Sequence changes in a minibinder against a Bacteroidales ferric uptake regulation protein

The starting design was a 68-residue minibinder that laid its β-sheet across helices and adjoining loops of the target, a ferric uptake regulation protein from Bacteroidales (possibly one domain of it).

Target sequence: MNDEKRKSDAEERLRQYLSQHRLRCTPERLMILGKVVALKGSFSPAQLLDALVGDGFRLSHGTVYNNLKLFDAAGVVRRRRSEDGVEIYECASREDEHLTLVCSRCGRSREIRDAELFRLLKLRRYPSFVMAGFDLYIHGLCSRCRGGGRIRK

Starting design: SSRFVSVTRGEYDRLLADSEVLSVERDGNFAEIILRHDGRVLEVLVNFNPDDPNKVTLLISDYRPESQ

Folding the sequences together gives this model.
């Protein structure tokens, strides 16, 4: 999915949330969202602030944190915790289909494509429910962590 | 395609002068401008730099009005 489509989808979701809660969709908020989409992958609040300052923005830490909380509530980003306990964020898309492999020992993760599995999931029908998308997580051991355990068979 | 672009204040003023401005929403040092330029309708997000009035940062993308 290209950056224009991803930005448009995220902006639509944010505007819907703000409208439902009678909040304004300010230009500042939209520019911060634009940077979130442009970063791709996972980022911390500090990384987002650094990127915004690097583009010449004059924003406080508080502004960045407040907007990330709002984006999380609106379903525009997803929040998770890294191995080191640091909160990290990534842009969410309601049309995206993701499969992430997660090491249960070290917490490292990797996205992969499994087009056949995704197609099968999209064919499922659930009563009184319209599927908009899904995020899958497969837990296991990465090659680094697998070698450290000395498995007997 | 969306991208951040740094321009001078004069370049920003010229963009507006050469365009049909459809709407403007300004909030402090930020603005959202919907304009028509060379037959395309664009969303232009703007950040004005309070420490350097000649620096303006833009995020330009195609406008999608269907999302209401």
């Amino acid at each position: 999915m290209n950056d224009e489509k991803r930005k448009s989808d995220a902006e639509e979701r944010l505007r819907q949330y703000l409208s439902q809660h009678r909040l304004r969709c300010t230009p500042e908020r939209l520019m911060i969202l634009g940077k979130v989409v442009a970063l791709k992958g996972s980022f911390s609040p500090a990384q987002l602030l650094d990127a915004l300052v690097g583009d010449g923005f004059r924003l406080s830490h508080g502004t960045v944190y407040n907007n990330l909380k709002l984006f999380d509530a609106a379903g525009v980003v997803r929040r998770r915790r890294s191995e080191d306990g640091v909160e990290i964020y990534e842009c969410a898309s309601r049309e995206d289909e993701h499969l992430t492999l997660v090491c249960s020992r070290c917490g490292r993760s990797r996205e992969i494509r499994d087009a056949e599995l995704f197609r099968l999931l999209k064919l499922r029908r659930y009563p009184s429910f319209v599927m908009a998308g899904f995020d899958l997580y497969i837990h296991g051991l990465c090659s680094r962590c697998r070698g450290g355990g000395r498995i007997r068979k | 395609s969306s991208r951040f672009v740094s321009v001078t204040r004069g370049e920003y003023d010229r963009l507006l002068a050469d365009s049909e401005v459809l709407s403007v929403e300004r909030d402090g040092n930020f603005a959202e401008i919907i304009l028509r330029h060379d037959g395309r309708v664009l969303e232009v997000l703007v950040n004005f730099n309070p420490d350097d009035p000649n620096k303006v940062t833009l995020l330009i993308s195609d406008y999608r009005p269907e999302s209401q």

At the centre, binder residues F4, F30, L45 and N47 covered a largely nonpolar patch around target P27, L30, M31 and F57. Salt bridges lined the rim, joining binder E25 to target R24, binder E32 to target R15, binder E43 to target K7 and R15, and binder D51 to target R58.

The structures and effects on binding were all computed, so they represent plausible estimates rather than measurements. Each trial was compared with the parent sequence, meaning the best design up to that point.

Trial 1. The change L45F, on strand 4 of the binder, was predicted to be damaging. The leucine had rested against target L30 and M31, whereas the variant could not be placed reliably on the target. A rigid aromatic ring probably matched this helical surface less well than leucine did.

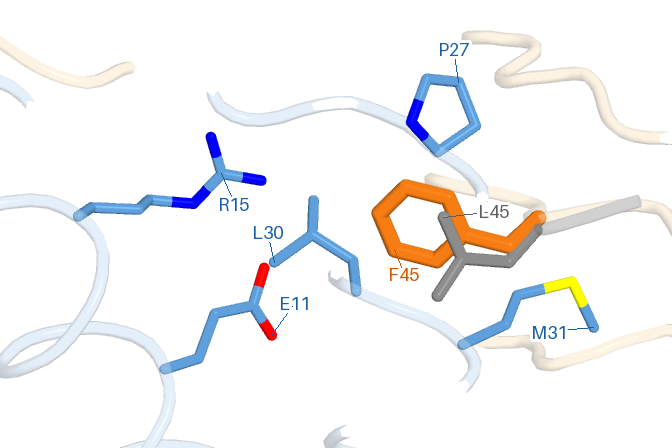
L45F is shown with the old side chain in gray, the new one in orange, and target E11, R15, P27, L30 and M31 in blue. These views use one predicted model apiece and draw its polar contacts as dashes; the text follows the consensus of the predictions, so the two can differ.

Trial 2. With L45F, D51Y and D62K together, the binder was predicted to bind far worse. No dependable binding arrangement emerged. Besides repeating the phenylalanine, the variant removed the charge that paired with target R58 and replaced an aspartate whose backbone had hydrogen-bonded to target E4. Losing the salt bridge may have added to the harm, but D51Y and D62K could not be judged separately.

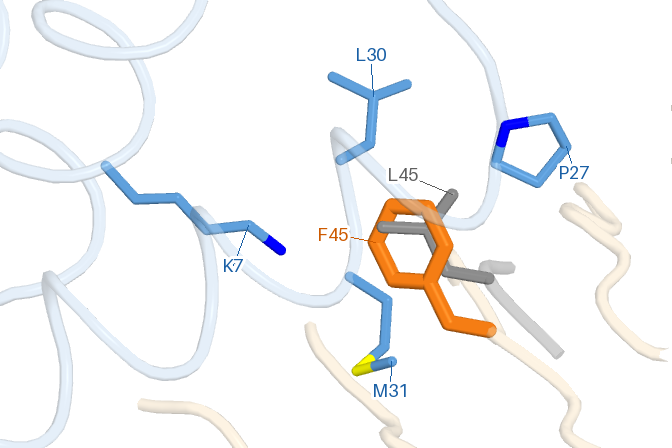
L45F is shown with target K7, P27, L30 and M31.

Trial 3. E32D, on strand 3, was predicted to be tolerated, leaving binding about the same. The shorter acid still touched target P27 but no longer paired with target R15, and binder S2 lost its backbone hydrogen bond to target E4. These polar contacts therefore appeared to contribute little. The parent sequence kept E32.

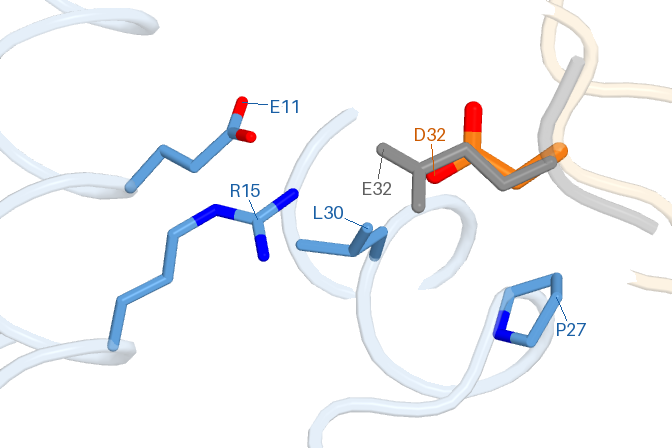
E32D is shown beside target E11, R15, P27 and L30.

Trial 4. The combination of F4H, E43L and D51G was predicted to be severely damaging. Binder F4 had reached from a loop onto target M31, G34, K35 and F57, while the acids had paired with target K7, R15 and R58. The variant had no well-defined position, possibly because it gave up nonpolar packing and charge pairing at once.

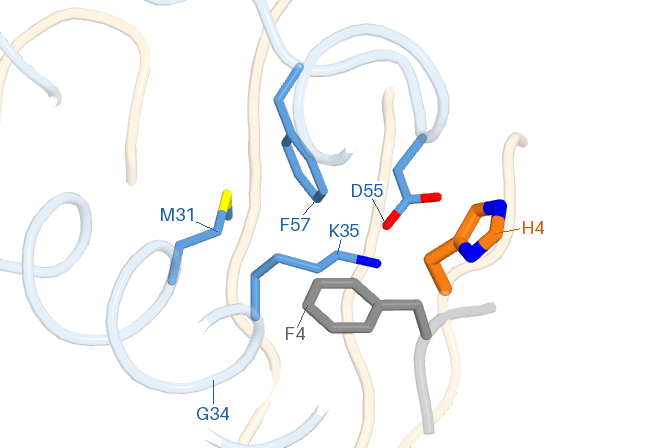
F4H is shown among target M31, G34, K35, D55 and F57.

Trial 5. A binder carrying F30R on strand 3 was predicted to bind far worse. The ring had lain against target P27, E28, M31, F57 and L59, spanning a helix and a loop. Although the arginine's contacts were uncertain, burying a charge in this mostly hydrophobic site was probably costly, even with target E28 nearby.

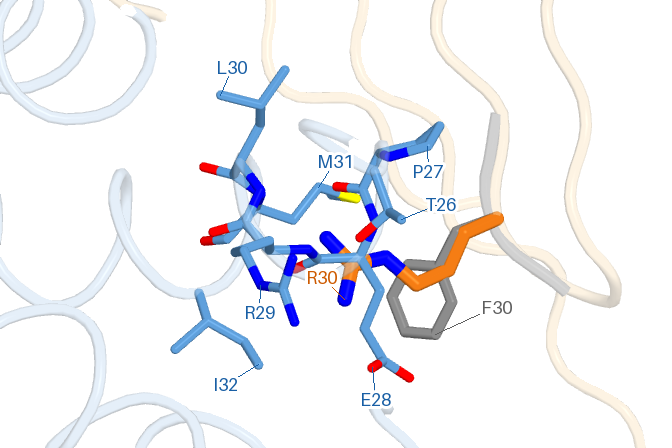
F30R is overlaid on the earlier design's pose, near target P27, E28, L30 and M31.

Trial 6. N47E, on strand 4, was predicted to be highly damaging. The neutral asparagine had sat against target M31 and F57, and its replacement left no trustworthy complex. A likely reason was that neither target side chain could compensate a carboxylate for the water it would have to shed.

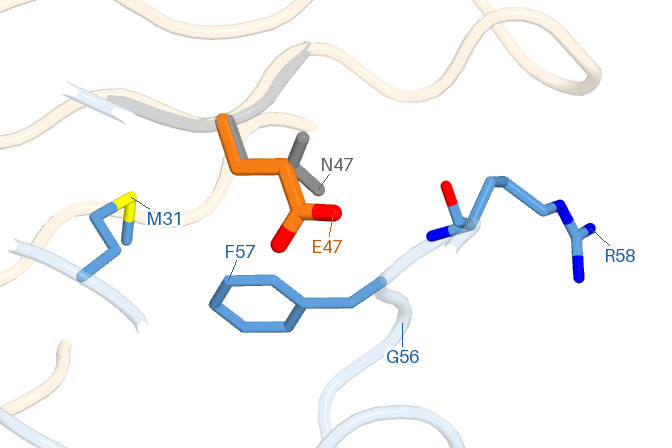
N47E is overlaid on the earlier design's pose, with target M31, G56, F57 and R58.

Trial 7. F30L, N47M and L59E jointly gave a design predicted to bind much worse. The first two changes reshaped the surface facing target M31 and F57, and the third put an acid on strand 5 where leucine had touched target K7. The binder's placement became uncertain. Loss of the aromatic ring was one plausible cause, though no change was isolated.

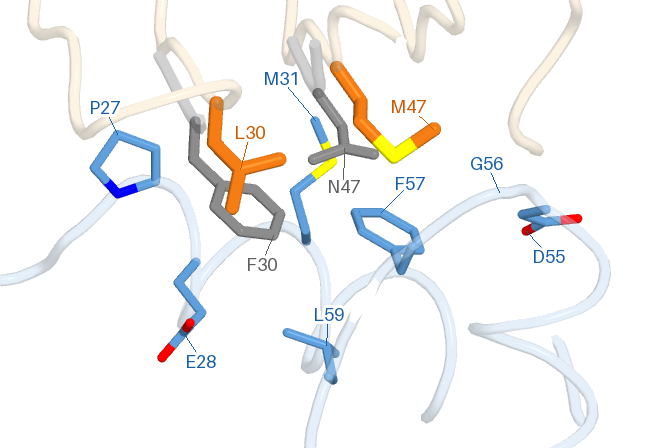
F30L and N47M are shown with target P27, E28, M31, F57 and L59.

Trial 8. The A31F variant was predicted to bind worse. This strand 3 alanine had only grazed target P27, and no reliable contacts were available for the phenylalanine, so the interface offered little explanation. The extra bulk might have disturbed the strand that carried binder F30.

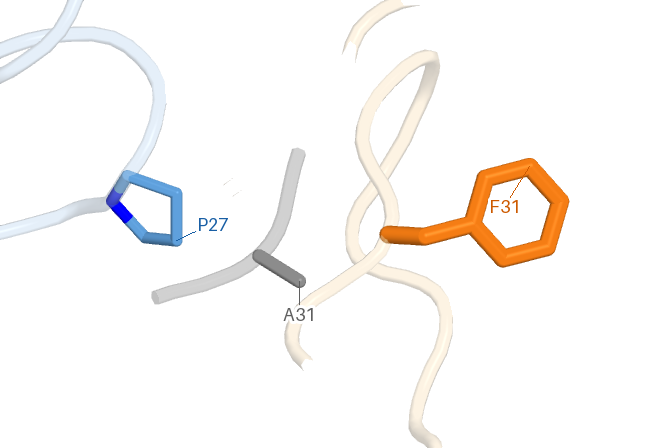
A31F is shown next to target P27.

Trial 9. D27L, on strand 2, was predicted to be strongly damaging. The aspartate had made only glancing contact with target R24, T26 and P27, yet the variant found no clear orientation. Such light contacts did not account for the size of the effect, although an attraction to target R24 may have been lost.

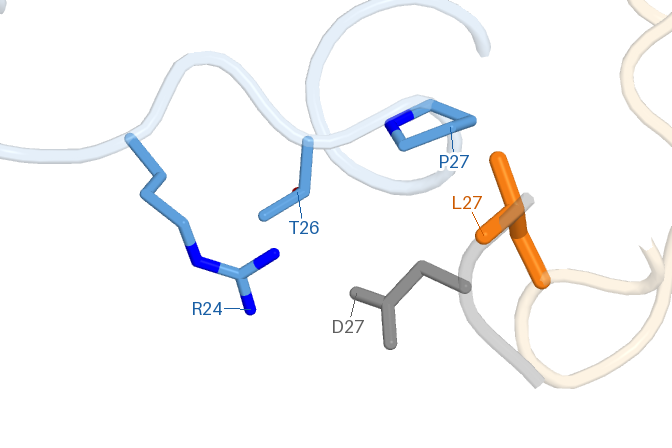
D27L is shown near target R24, T26 and P27.

Trial 10. E25R, also on strand 2, was predicted to be advantageous. The glutamate's salt bridge with target R24 gave way to a hydrogen bond from the arginine to the backbone of target C25. Packing against target P27 persisted, and binder T57 gained contact with target F57. These gains apparently outweighed both the lost bridge and the like charge of nearby target R15. E25R entered the parent sequence.

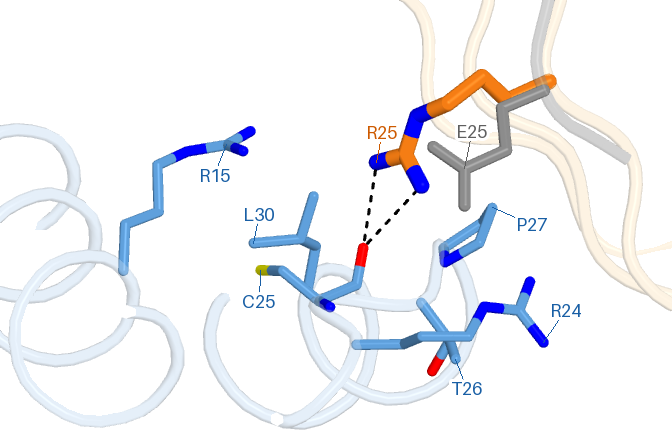
E25R is shown with target R15, R24, C25 and P27.

Trial 11. With the loop change D51S, the binder was predicted to bind worse. Serine still hydrogen-bonded to target R58 but could not form the salt bridge, and binder F4 and T57 both lost contact with target F57. The charge pair may thus have helped hold this side of the interface closed.

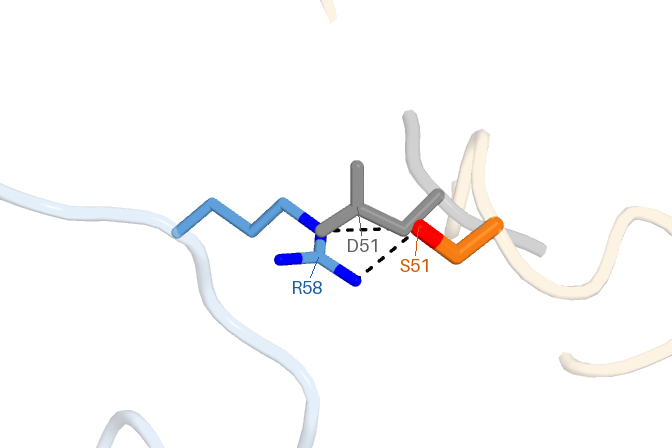
D51S is shown beside target R58.

Trial 12. E43R, on strand 4, produced a binder predicted to bind far better. The glutamate had paired with target K7 and R15, whereas the arginine paired with target E11, previously an unfavorable like-charged neighbor. Complementing E11 seemed to matter more than the new proximity to those positive charges, or the loss of contact between binder F4 and target M31. The parent sequence now carried E25R and E43R.

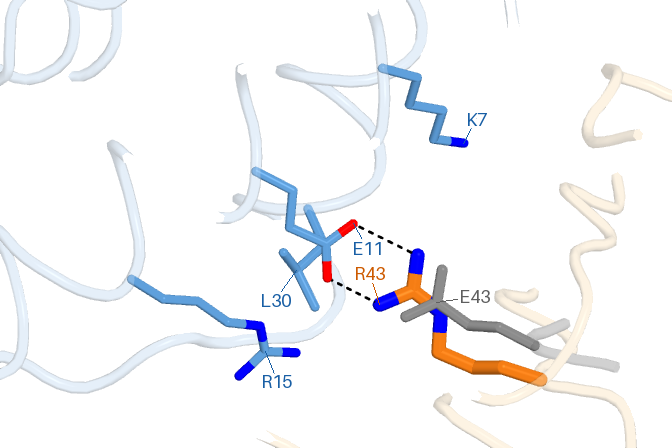
E43R is shown among target K7, E11, R15 and L30.

Trial 13. Introduced together, S2Y, L45F and N47Y were predicted to be damaging. Binder Y2 lost the backbone hydrogen bond to target E4, stayed against K7 and reached G34. Binder F45 met target P27, L30 and M31, as the leucine had. Binder Y47 added contact with target G56 and a hydrogen bond to the R58 backbone, while binder F4 gained target D55. The added contacts did not explain the decline; L45F was a reasonable suspect after trial 1, but was not isolated here.

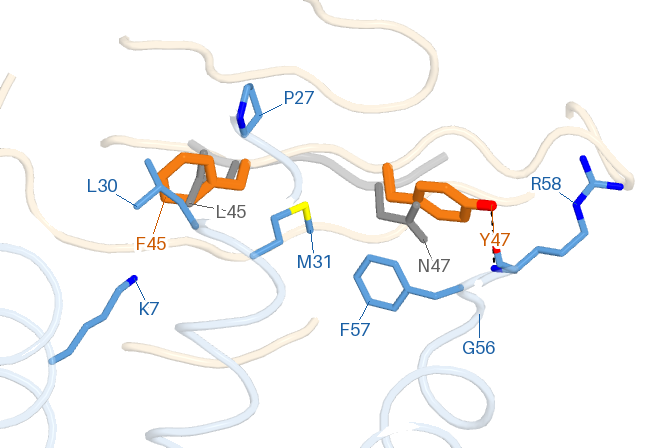
N47Y and L45F are shown with target P27, L30, M31, G56, F57 and R58.

Trial 14. The variant with A31E, L45H and N49F was predicted to bind far worse. It placed an acid next to binder F30, a polar ring at the position facing target P27, L30 and M31, and a bulky group in the loop by target G56. No convincing complex resulted. Weaker hydrophobic packing at position 45 was plausible, although any of the changes could have contributed.

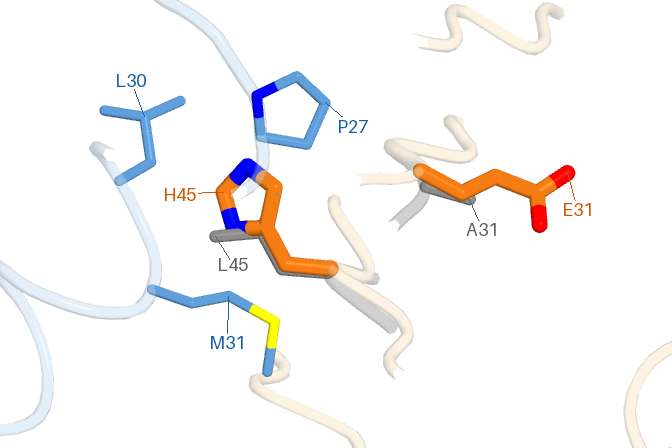
L45H and A31E are overlaid on the earlier design's pose, with target P27, L30 and M31.

Trial 15. L45I was predicted to be severely damaging. Isoleucine kept the leucine's contacts with target P27, L30 and M31. Elsewhere, binder N47 parted from target M31, and binder E66 lost a salt bridge it had by then formed with target R15, while binder S1 gained a backbone hydrogen bond to target E4. Branching closer to the backbone may have shifted how the sheet sat, suggesting that shape mattered as well as hydrophobicity.

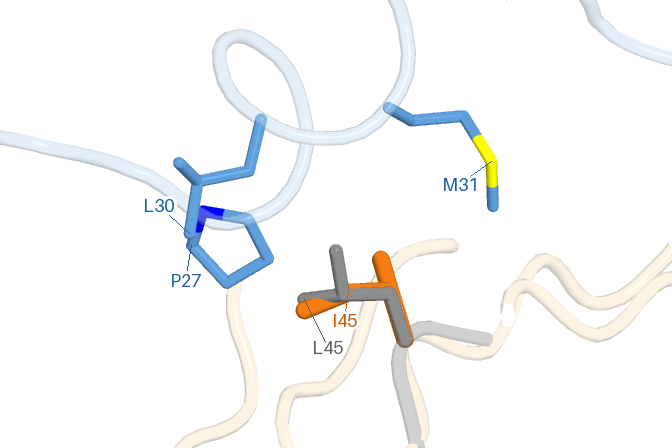
L45I is shown against target P27, L30 and M31.

Trial 16. With L45Y, the design was predicted to bind much worse. The leucine's packing on target P27, L30 and M31 gave way to an unresolved arrangement. Tyrosine presumably combined the poor shape match of phenylalanine with a hydroxyl ill suited to nonpolar surroundings.

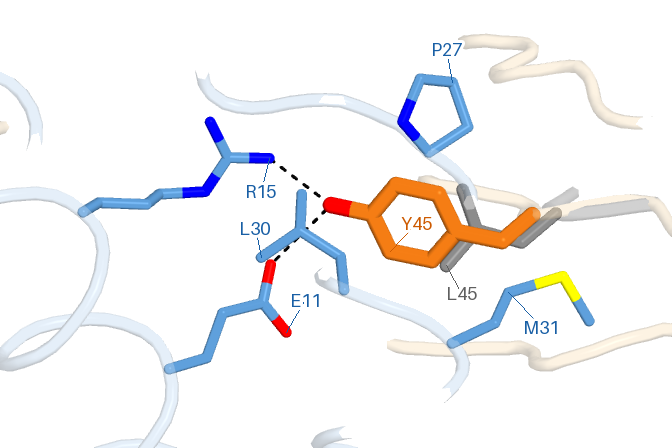
L45Y is shown with target E11, R15, P27, L30 and M31.

Trial 17. A31V was predicted to be highly damaging. The alanine's marginal contact with target P27 again gave no explanation, and the variant could not be positioned with confidence. Taken with A31F, the result suggested that the binder needed a small residue here, perhaps for its own packing.

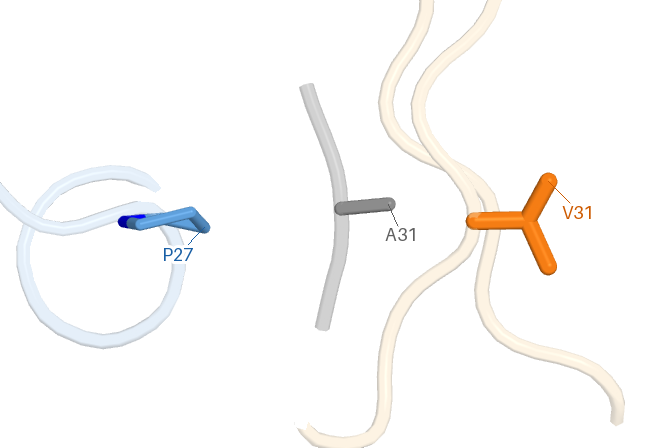
A31V is shown next to target P27.

Trial 18. The set N47Y, D52M and E66P was predicted to be advantageous and was carried forward. Tyrosine kept the asparagine's contacts with target M31 and F57, extended to G56 and hydrogen-bonded to the R58 backbone. Binder N49 gained a hydrogen bond to the target G56 backbone, binder D51 packed against target R58, and binder F4 returned to target M31. Position 52 had no consistent target contact before or after, and E66P removed packing and a salt bridge with target R15. The contacts suggested a closer fit along the target loop, but no single change could be credited.

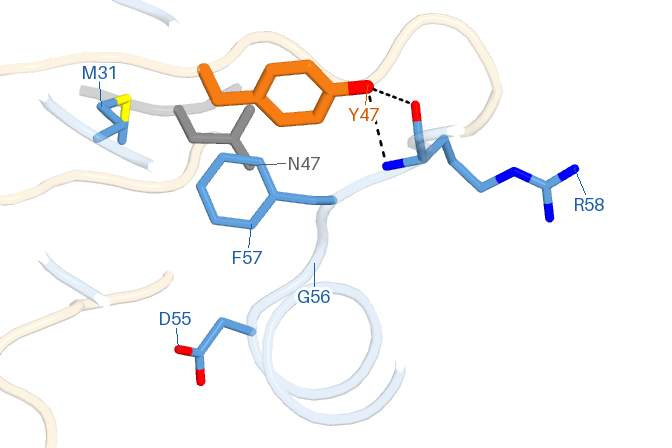
N47Y is shown with target M31, D55, G56, F57 and R58.

The best design overall came from trial 18. It carried E25R, E43R, N47Y, D52M and E66P, had a confidently modelled interface, and was predicted to bind far better than the starting design.

Final design: SSRFVSVTRGEYDRLLADSEVLSVRRDGNFAEIILRHDGRVLRVLVYFNPDMPNKVTLLISDYRPPSQ

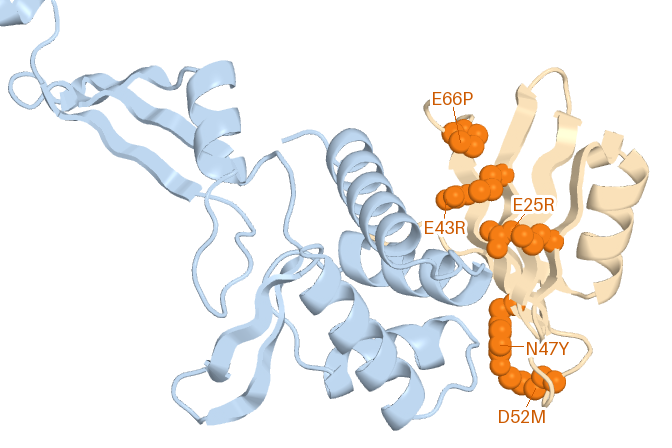
The whole final complex is shown with the target in pale blue, the binder in pale orange, and side chains that differ from the start as orange spheres.

Against this target, the predictions favored a closely fitted, uncharged centre over target P27, L30, M31 and F57. Binder F4, F30, L45 and Y47 supplied it. Leucine was preferred to every alternative tried at position 45, whereas the support for F4 and Y47 came only from contacts and combined changes.

At the rim, the predictions favored arginine at binder position 43 to pair with target E11, arginine at 25 to reach the backbone of target C25, and aspartate at 51 to pair with target R58. Aspartate was also preferred at 27, where it formed a salt bridge with target R24 in the final design. Position 32 accepted either acid, so salt bridges were not all of equal value. The changes to avoid, by the same predictions, were arginine at binder position 30, glutamate at 47, aromatic residues or isoleucine at 45, larger residues in place of A31, and removal of the acid at 27 or 51.